Nanobody design against a Bosea tetratricopeptide repeat protein

The target is a tetratricopeptide repeat protein from an unclassified Bosea, or possibly one domain of it: MTVGLLALGAAAASLPETLRASPFAALSPRLMMKEPFREEALRDFADRADTFQADRWCSVAALQGAALLRAVSAERALSAGAADADAGLEALKRSASSLLGCSPTLGFAWFALYWVEVNRFGPTERALSYLEMSYSTAPREAWTALMRNEAATRVLALVSSQVRAEILEEWRDLLKAGLFDHASRVLARADAARRETLVAALTGLDPDTLKWFPSYLGRVGLELELPGIRDDPSAERDRARRFR

The starting nanobody, numbered sequentially along its chain: QVQLVETGGGLVQAGGSLRLSCAASGRSISIYNLAWFRQAPGTEREFVALINPVDVTHYADSVKGRFVISRDNDKNMAYLQMNSLKSEDTAIYYCGALRRFRGPNIYSADNIDYWGQGTQVTVSS

Co-folded model of the target and the binder:
Amino acid sequence: MTVGLLALGAAAASLPETLRASPFAALSPRLMMKEPFREEALRDFADRADTFQADRWCSVAALQGAALLRAVSAERALSAGAADADAGLEALKRSASSLLGCSPTLGFAWFALYWVEVNRFGPTERALSYLEMSYSTAPREAWTALMRNEAATRVLALVSSQVRAEILEEWRDLLKAGLFDHASRVLARADAARRETLVAALTGLDPDTLKWFPSYLGRVGLELELPGIRDDPSAERDRARRFR
Amino acid sequence: QVQLVETGGGLVQAGGSLRLSCAASGRSISIYNLAWFRQAPGTEREFVALINPVDVTHYADSVKGRFVISRDNDKNMAYLQMNSLKSEDTAIYYCGALRRFRGPNIYSADNIDYWGQGTQVTVSS
């Protein structure tokens, strides 16, 4: 799972009972912006999150911060092959469930449930139902879109035609927003069939919207025919020089 | 594709309890949100309770603390335990299943994909 990027403002002022949750609420914007944390700091936050019980009050920002922390911790445990990776997935599942108690339409929480299920059991019908809920509840959250889109494109063949269309519309929206670093990585990691589908989904976008995308594709070693983009003579010369 | 049948309605005295059941067939309910709605004569269907696929529950304010929604995925059943019943709880109770919310009001009847036929609950004073 890739943590998304959002530009967030200053932390909101809070009531006295929310002060106990303040460290987690303040953490959420930093994790969303992918601020660098040392391994020791992430472990320290994870240890404190183990003592955090979110069942008696609802601060979406604090619960979101705790869930993001647990997602980062679980992802690291899975990558390291750690023996406690399944416990981390279970902790994230509980965090996502607590979020849904407070905000039943929070698409991040539904995507977190998808991610847990997929890592435990693969893209089961249950996992895909969580992904469907994520899209139906959060069509407009940019940071959720960044986190979920690459994972969602991996299951295009398995989802319903409605969910497939929602994933592809999100993909188009990310390209309209100029997120070419993300998009080039998605295409670089895709197999040929998925790559063809994602490129075809860009049909009808304003060519000026995609103007700089070929440059980003070149950085990841891809030369792709994009809908509505004519070859630039200077780009052709650059490609020829590269092969000489 | 999902058929729902409610049972357990009847006449009960105010202050009493009643348990409604919703039997599902055709598909497993494990991937559905399950909800109860009720309709008194001359009114629109109103939201009572919802339980999502990970057992998170939501209640209308008028029933919170008195009613408990639950599910048993192995038996393909949903339940509504109704305690401390009042005369204003008199209504036809409907079980519903949904996979998606279709707008910002998660408590809207418009979200329901499949309805049962309903069961009458009457609370006498």
């Amino acid at each position: 799972m890739t943590v998304g990027l959002l530009a967030l403002g200053a932390a909101a002022a809070s009531l006295p009972e929310t002060l106990r949750a303040s460290p987690f609420a303040a953490l959420s914007p930093r994790l969303m912006m992918k601020e660098p944390f040392r391994e020791e700091a992430l472990r320290d936050f994870a240890d404190r999150a183990d003592t955090f019980q979110a069942d008696r009050w609802c601060s979406v920002a604090a619960l979101q911060g705790a869930a993001l922390l647990r997602a980062v911790s679980a992802e690291r445990a899975l990558s390291a092959g750690a023996a406690d990776a399944d416990a981390g997935l279970e902790a994230l599942k509980r965090s996502a469930s607590s979020l849904l108690g407070c905000s039943p339409t929070l698409g991040f929480a539904w995507f977190a449930l998808y991610w847990v299920e997929v890592n435990r059991f693969g893209p089961t019908e249950r996992a895909l139902s969580y992904l469907e809920m994520s899209y139906s509840t959060a069509p407009r959250e940019a940071w959720t879109a960044l986190m979920r889109n690459e994972a969602a494109t991996r299951v295009l063949a398995l989802v319903s035609s409605q969910v497939r269309a929602e994933i592809l519309e999100e993909w188009r929206d990310l390209l309209k927003a100029g997120l070419f670093d993300h998009a080039s990585r998605v295409l670089a990691r895709a197999d040929a069939a998925r790559r063809e589908t994602l490129v075809a989904a860009l049909t009808g976008l304003d060519p000026d919207t995609l103007k700089w995308f070929p440059s980003y594709l070149g950085r990841v070693g891809l030369e792709l025919e994009l809908p509505g983009i004519r070859d630039d003579p200077s780009a052709e010369r650059d490609r020829a020089r590269r092969f000489r | 594709q999902v058929q729902l049948v409610e049972t357990g309605g009847g006449l009960v005295q105010a202050g009493g309890s009643l348990r409604l059941s919703c039997a599902a067939s055709g598909r497993s309910i494990s991937i559905y949100n399950l909800a109860w709605f009720r309709q008194a004569p001359g009114t629109e269907r109103e939201f009572v309770a919802l339980i999502n696929p990970v057992d998170v529950t939501h209640y209308a304010d008028s029933v919170k603390g008195r009613f408990v929604i639950s599910r048993d995925n192995d038996k393909n059943m949903a339940y509504l335990q109704m305690n401390s019943l009042k005369s204003e709880d008199t209504a036809i109770y409907y079980c519903g299943a949904l996979r998606r919310f279709r707008g910002p009001n998660i408590y809207s009847a418009d979200n329901i994909d499949y309805w049962g036929q309903g069961t009458q609950v009457t609370v006498s004073s």

All structures and effects on binding described here are computed predictions, not measurements.

1. Problem: What does Ile31→Thr/Pro104→Asp do to the starting nanobody?
Solution: It is predicted to be very harmful, and the mutant has no reliable binding pose. Ile31 in CDR1 normally rests against target Glu125 and Ser129, while the nanobody's Pro104 in CDR3 makes no lasting contact. Proline can shape a loop without touching anything, so losing it may matter, but this pair cannot separate the causes. The starting design remains the parent sequence.

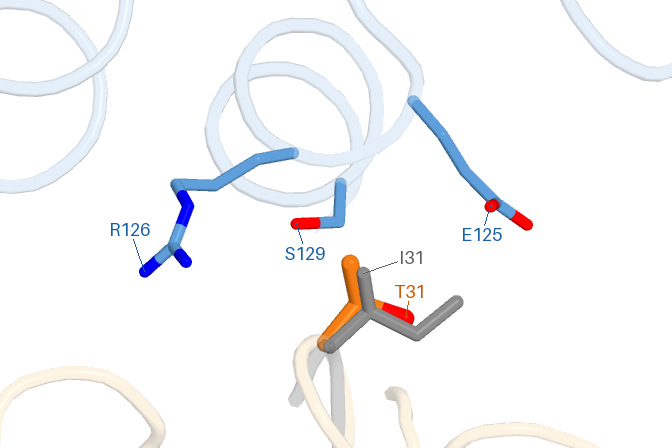
Ile31→Thr overlaid on the parent's pose near target Glu125, Arg126 and Ser129, with the old side chain gray, the new one orange and target residues blue. Throughout, dashed lines are the polar contacts of just the one model drawn; a bond that most other predictions lack is treated as absent in the text.

2. Problem: How does the nanobody respond to Ser28→Thr/Pro53→Leu/Asp110→Glu?
Solution: The set is predicted to be helpful. Pro53 in CDR2 touches only target Trp110. Leu53 also reaches target Ser129 and Tyr130 and forms a backbone hydrogen bond with target Arg126. Elsewhere, Asn33 now meets target Met133, and Arg99 touches and hydrogen-bonds to target Ser129. Nanobody positions 28 and 110 stay off the interface, so leucine filling out an aromatic patch is a plausible, though not isolated, cause. This mutant becomes the parent sequence.

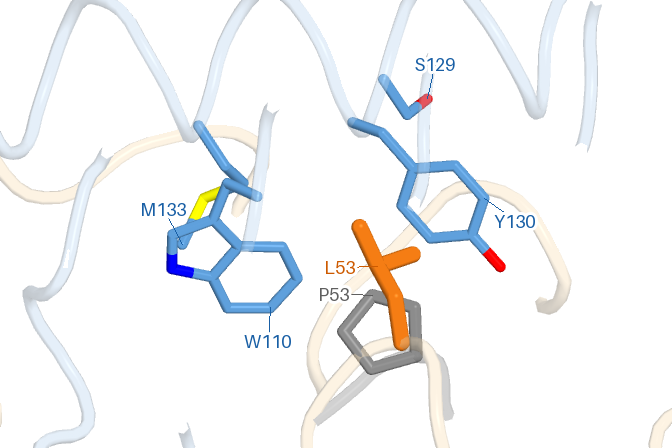
Pro53→Leu beside target Trp110, Ser129, Tyr130 and Met133.

3. Problem: What happens in CDR2 with Asn52→Pro/Leu53→Phe/Val54→Phe?
Solution: The predicted effect is severely harmful, with no dependable pose. In the parent sequence, these neighbors together cover target Trp110, Leu113, Ser129 and Tyr130. That surface is largely hydrophobic, but the bulky rings may not fit it, and proline may distort the loop. The mutant is dropped.

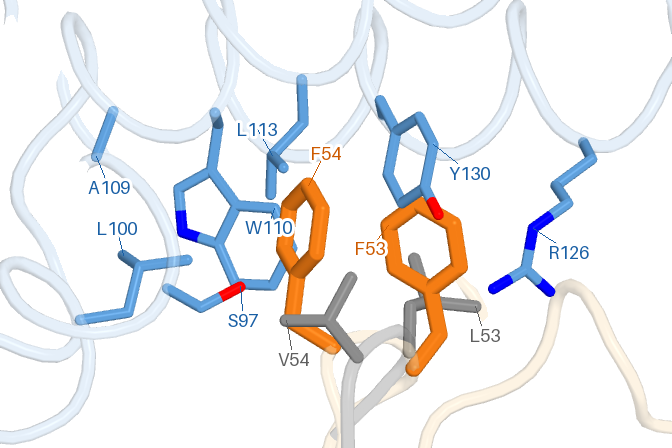
Leu53→Phe and Val54→Phe overlaid on the parent's pose near target Trp110, Leu113 and Tyr130.

4. Problem: How does Arg99→Trp/Phe101→Leu in CDR3 fare?
Solution: This pair is predicted to be very harmful, leaving the binding mode unresolved. Arg99 had a hydrogen bond to target Ser129 and a salt bridge to target Glu132, and tryptophan cannot supply the charge. Phe101 lay against target Thr105, Met133 and Thr137, where leucine may cover less surface than a flat ring. The parent sequence stays.

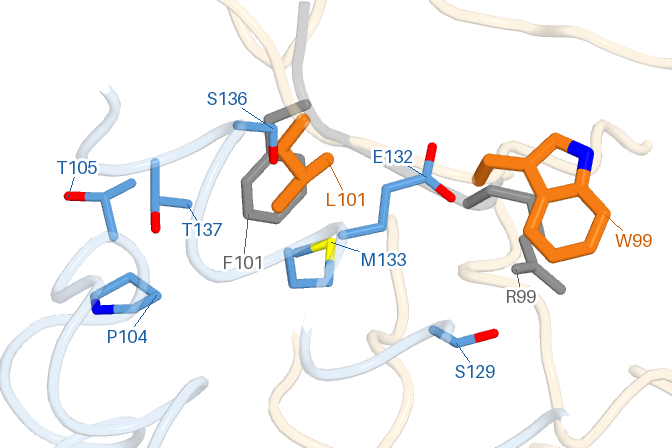
Arg99→Trp and Phe101→Leu near target Ser129, Glu132, Met133 and Thr137.

5. Problem: What is the effect of Val54→Ile/Phe101→Tyr?
Solution: Although both substitutions are conservative, together they are predicted to be strongly harmful. Ile54 keeps valine's contacts with target Leu113 and Tyr130 and adds target Ser97 and Leu100. Tyr101 retains the ring's packing partners but loses the backbone hydrogen bond to target Ser136. The added bulk may shift the fit, yet the contacts hardly explain so large a decline. Neither substitution is kept.

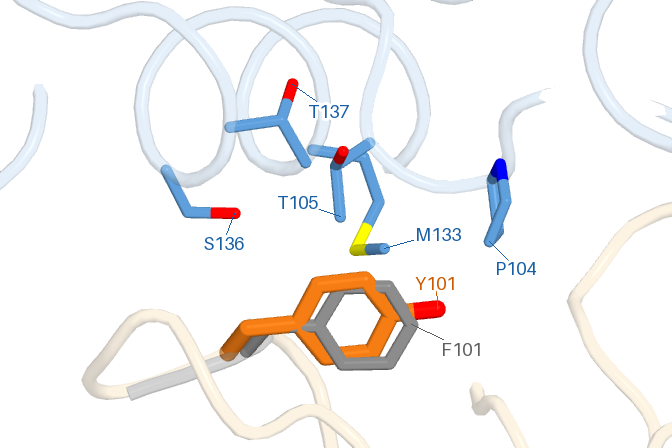
Phe101→Tyr beside target Thr105, Met133, Ser136 and Thr137.

6. Problem: Where does Arg27→Asn/Leu53→Glu leave the design?
Solution: The change is predicted to be very harmful, and no credible complex emerges. Neutral asparagine cannot reproduce the salt bridge from Arg27 in CDR1 to target Glu125. Glutamate puts a charge where Leu53 nestled against target Trp110 and Tyr130, and burying a charge is usually costly. Either could be responsible, and the parent sequence is unchanged.

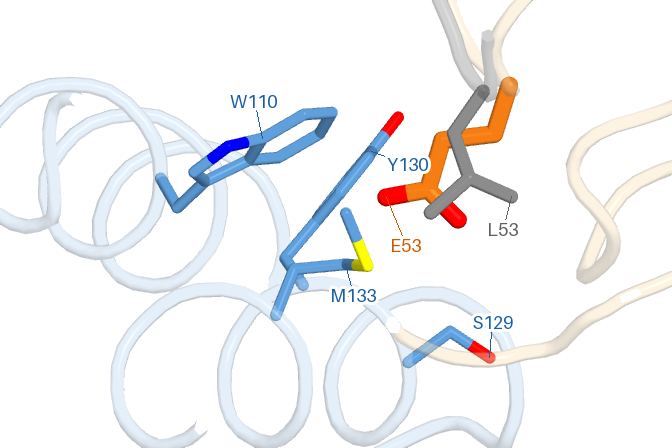
Leu53→Glu overlaid on the parent's pose near target Trp110, Ser129, Tyr130 and Met133.

7. Problem: What follows from Arg27→Lys/Val56→Tyr/Ile106→His, one substitution in each CDR?
Solution: The prediction is a sharply harmful effect. Lys27 preserves the salt bridge to target Glu125, and Tyr56 leans on target Ser97 and Gly101, which valine only grazed. Position 106, however, trades target Pro104 for Thr105. Val54 also loses target Leu113, His58 loses target Pro104, and Arg99 loses its hydrogen bond to target Ser129. These scattered losses suggest that the new rings nudge the nanobody out of place. The mutant is discarded.

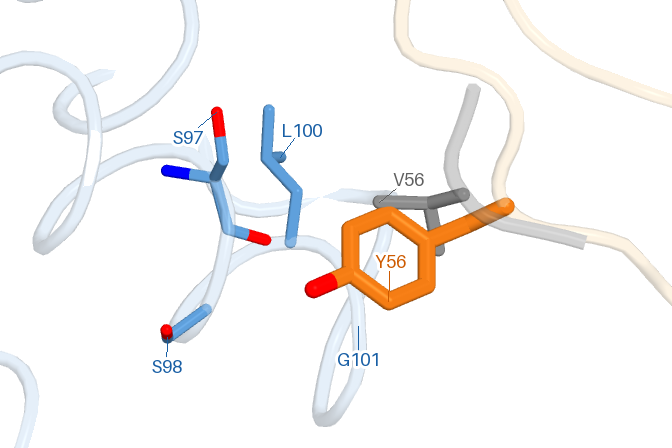
Val56→Tyr beside target Ser97, Ser98, Leu100 and Gly101.

8. Problem: What does Arg99→Leu/Arg100→Phe do in CDR3?
Solution: It is predicted to be highly harmful, with no trustworthy pose. In the parent sequence, Arg99 pairs with target Glu132, and Arg100 pairs with target Glu132 and Glu166. Hydrophobic replacements probably leave this acidic patch without charged partners. The arginines stay.

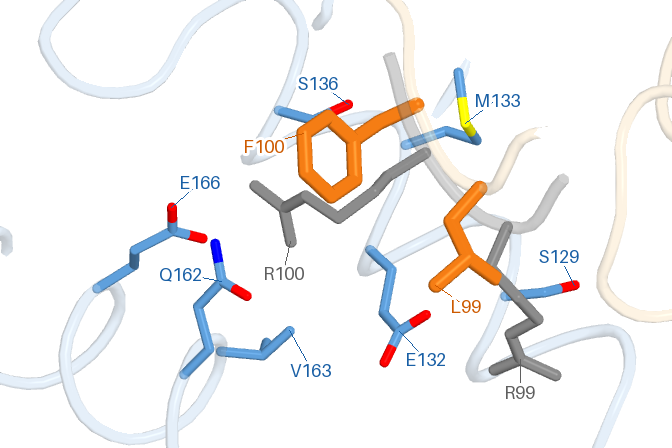
Arg99→Leu and Arg100→Phe near target Ser129, Glu132, Ser136 and Glu166.

9. Problem: How does Val56→Glu/Arg99→Tyr/Arg100→Leu compare with the parent sequence?
Solution: This set is also predicted to be very harmful and yields no settled pose. It removes the same arginines from beside target Glu132 and Glu166, and adds an acid where Val56 brushed target Ser97, Leu100 and Gly101. Lost positive charge is the common thread with mutant 8, although Glu56 may contribute. None of it is carried forward.

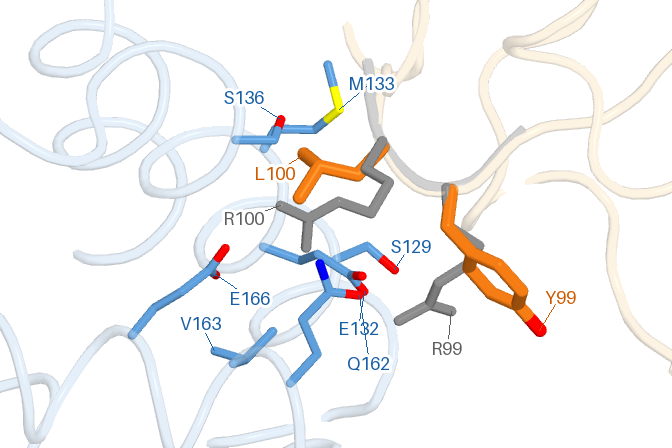
Arg99→Tyr and Arg100→Leu overlaid on the parent's pose near target Ser129, Glu132 and Glu166.

10. Problem: What comes of Asn52→Leu/Leu98→Phe?
Solution: The pair is predicted to be helpful. Leu52 sits against target Trp110 as asparagine did, and its nonpolar side chain may suit the indole ring better. Position 98 in CDR3 has no stable target contact before or after. His58 gains a hydrogen bond to the backbone of target Leu100, while Val54 loses target Tyr130 and Arg99 stops packing against target Ser129. Neither substitution can take sole credit, and both enter the parent sequence.

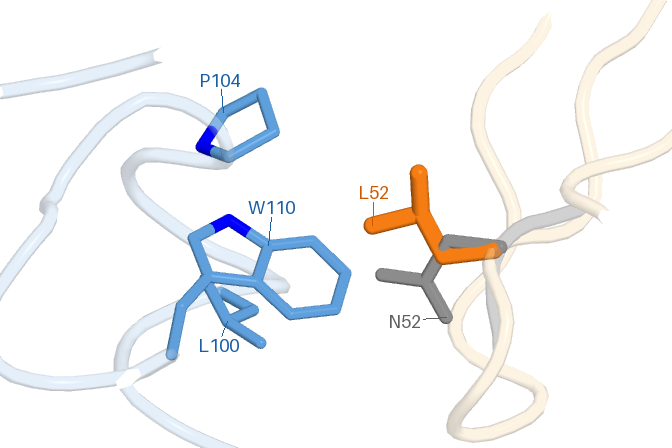
Asn52→Leu beside target Leu100, Pro104 and Trp110.

11. Problem: What is the result of Arg27→Lys/Arg100→Tyr?
Solution: Here the substitutions are predicted to be harmful. Unlike in mutant 7, Lys27 fails to hold target Glu125. Tyr100 hydrogen-bonds to target Glu132 but gives up arginine's salt bridges to target Glu132 and Glu166, along with its contact with target Gln162. Phe101 also loses its backbone bond to target Ser136. New contacts from Leu52 to target Pro104 and from Val54 to target Trp110 apparently do not compensate, so the parent sequence stands.

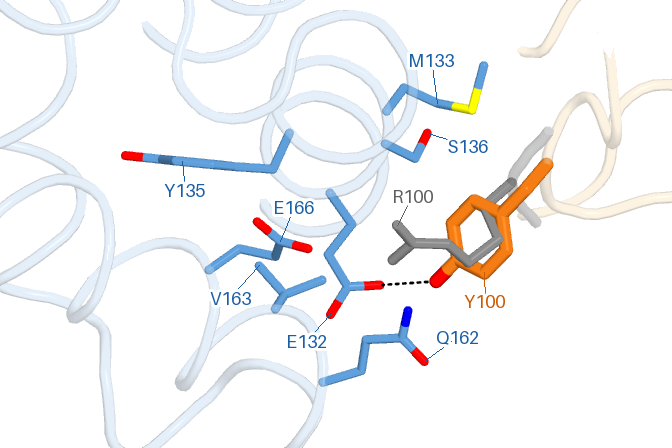
Arg100→Tyr beside target Glu132, Ser136, Gln162 and Glu166.

12. Problem: How does the design take Ile31→Thr/Ile106→Val?
Solution: The pair is predicted to be harmless, with essentially no change. The smaller side chains are still beta-branched and keep their partners, target Glu125 for Thr31 and target Pro104 for Val106, although Leu53 loses target Ser129. This tolerance of Thr31 points toward Pro104→Asp as the trouble in mutant 1, though the parent sequence has changed since then. With no gain, the isoleucines are retained.

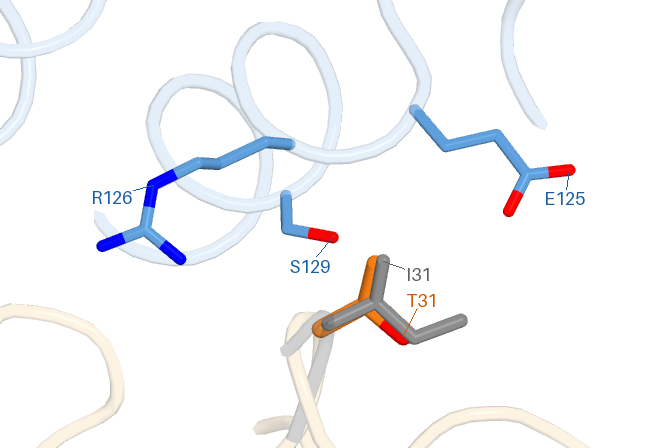
Ile31→Thr beside target Glu125, Arg126 and Ser129.

13. Problem: What does Asn33→Ala/Tyr107→Glu bring?
Solution: A helpful effect is predicted. Asn33 in CDR1 only skimmed target Trp110 and Met133, Ala33 skims just Met133, and position 107 in CDR3 stays off the target. Phe98 now reaches target Met133, perhaps using room freed by alanine, and Val54 regains target Tyr130. Meanwhile, His58 loses its hold on target Leu100 and Gly101, and Arg99 loses its salt bridge to target Glu132. These mixed changes leave the cause uncertain. The mutant becomes the parent sequence.

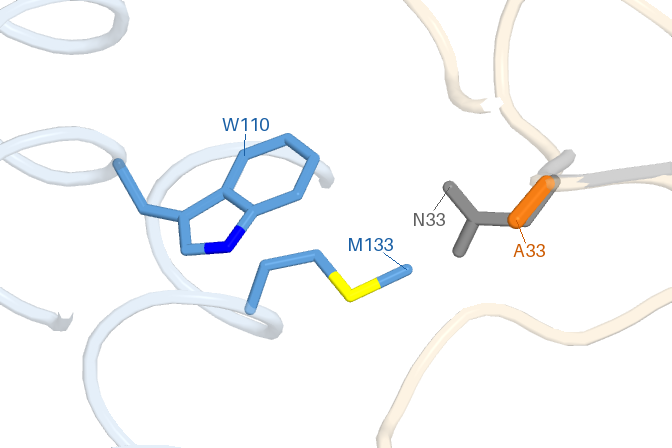
Asn33→Ala beside target Trp110 and Met133.

14. Problem: What happens with Ile31→Gly/Phe98→Glu/Arg99→Phe?
Solution: The combination is predicted to be very harmful, and its pose is indeterminate. Glycine removes the side chain that rested on target Glu125. Glutamate places a charge where Phe98 met the hydrophobic target Met133, and phenylalanine cannot make Arg99's hydrogen bond to target Ser129. Any of these could matter, and none is adopted.

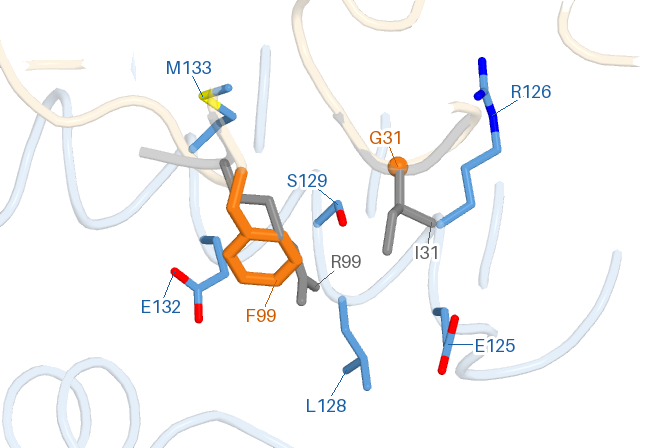
Ile31→Gly and Arg99→Phe overlaid on the parent's pose near target Glu125, Ser129 and Glu132.

15. Problem: How does Leu53→Gly/Phe98→Tyr turn out?
Solution: It is predicted to be severely harmful, with no convincing pose. Glycine strips away Leu53's packing against target Trp110, Ser129 and Tyr130 and may loosen CDR2. Tyrosine adds a hydroxyl to the ring beside target Met133. The missing leucine seems the likelier cause, though it is not tested alone. The parent sequence is kept.

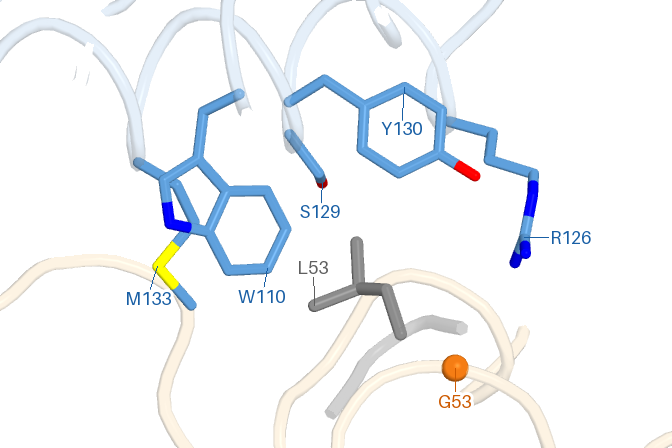
Leu53→Gly overlaid on the parent's pose near target Trp110, Arg126, Ser129 and Tyr130.

The best design is mutant 13, which carries Ser28→Thr/Asn33→Ala/Asn52→Leu/Pro53→Leu/Leu98→Phe/Asp110→Glu/Tyr107→Glu. It is predicted to be far better than the start, with a confidently modelled interface. Its sequence is: QVQLVETGGGLVQAGGSLRLSCAASGRTISIYALAWFRQAPGTEREFVALILLVDVTHYADSVKGRFVISRDNDKNMAYLQMNSLKSEDTAIYYCGAFRRFRGPNIESAENIDYWGQGTQVTVSS

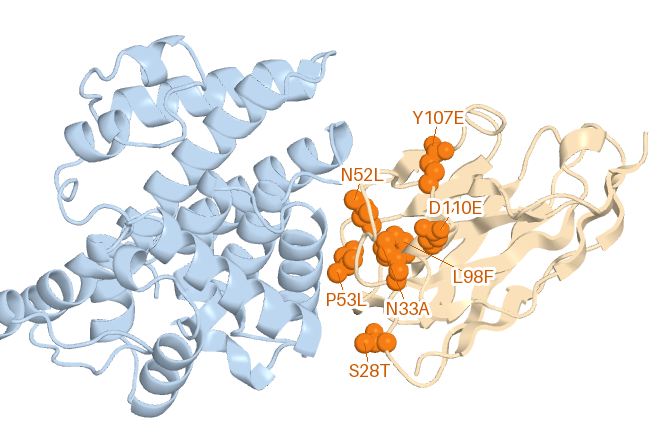
The final complex, with the target pale blue, the nanobody pale orange and the side chains that differ from the start as orange spheres.

For this target, the predictions favor a hydrophobic center flanked by positive charge. In CDR2, they favor aliphatic side chains: Leu52 and Leu53 against target Trp110, and Val54 against target Leu113 and Tyr130. In CDR3, Phe98 and Phe101 cover target Met133. Around this center, Arg27 pairs with target Glu125, Arg100 pairs with target Glu132 and Glu166, and Arg99 hydrogen-bonds to target Ser129. Positions 31 and 106 accept somewhat smaller branched side chains, and alanine suffices at 33.

The predictions disfavor mutants that replace those arginines, put glycine, an acid or an aromatic ring at 53, enlarge Val54 or Val56, or change Phe101. Because every substitution came with others, these are patterns across mutants, not verdicts on single residues.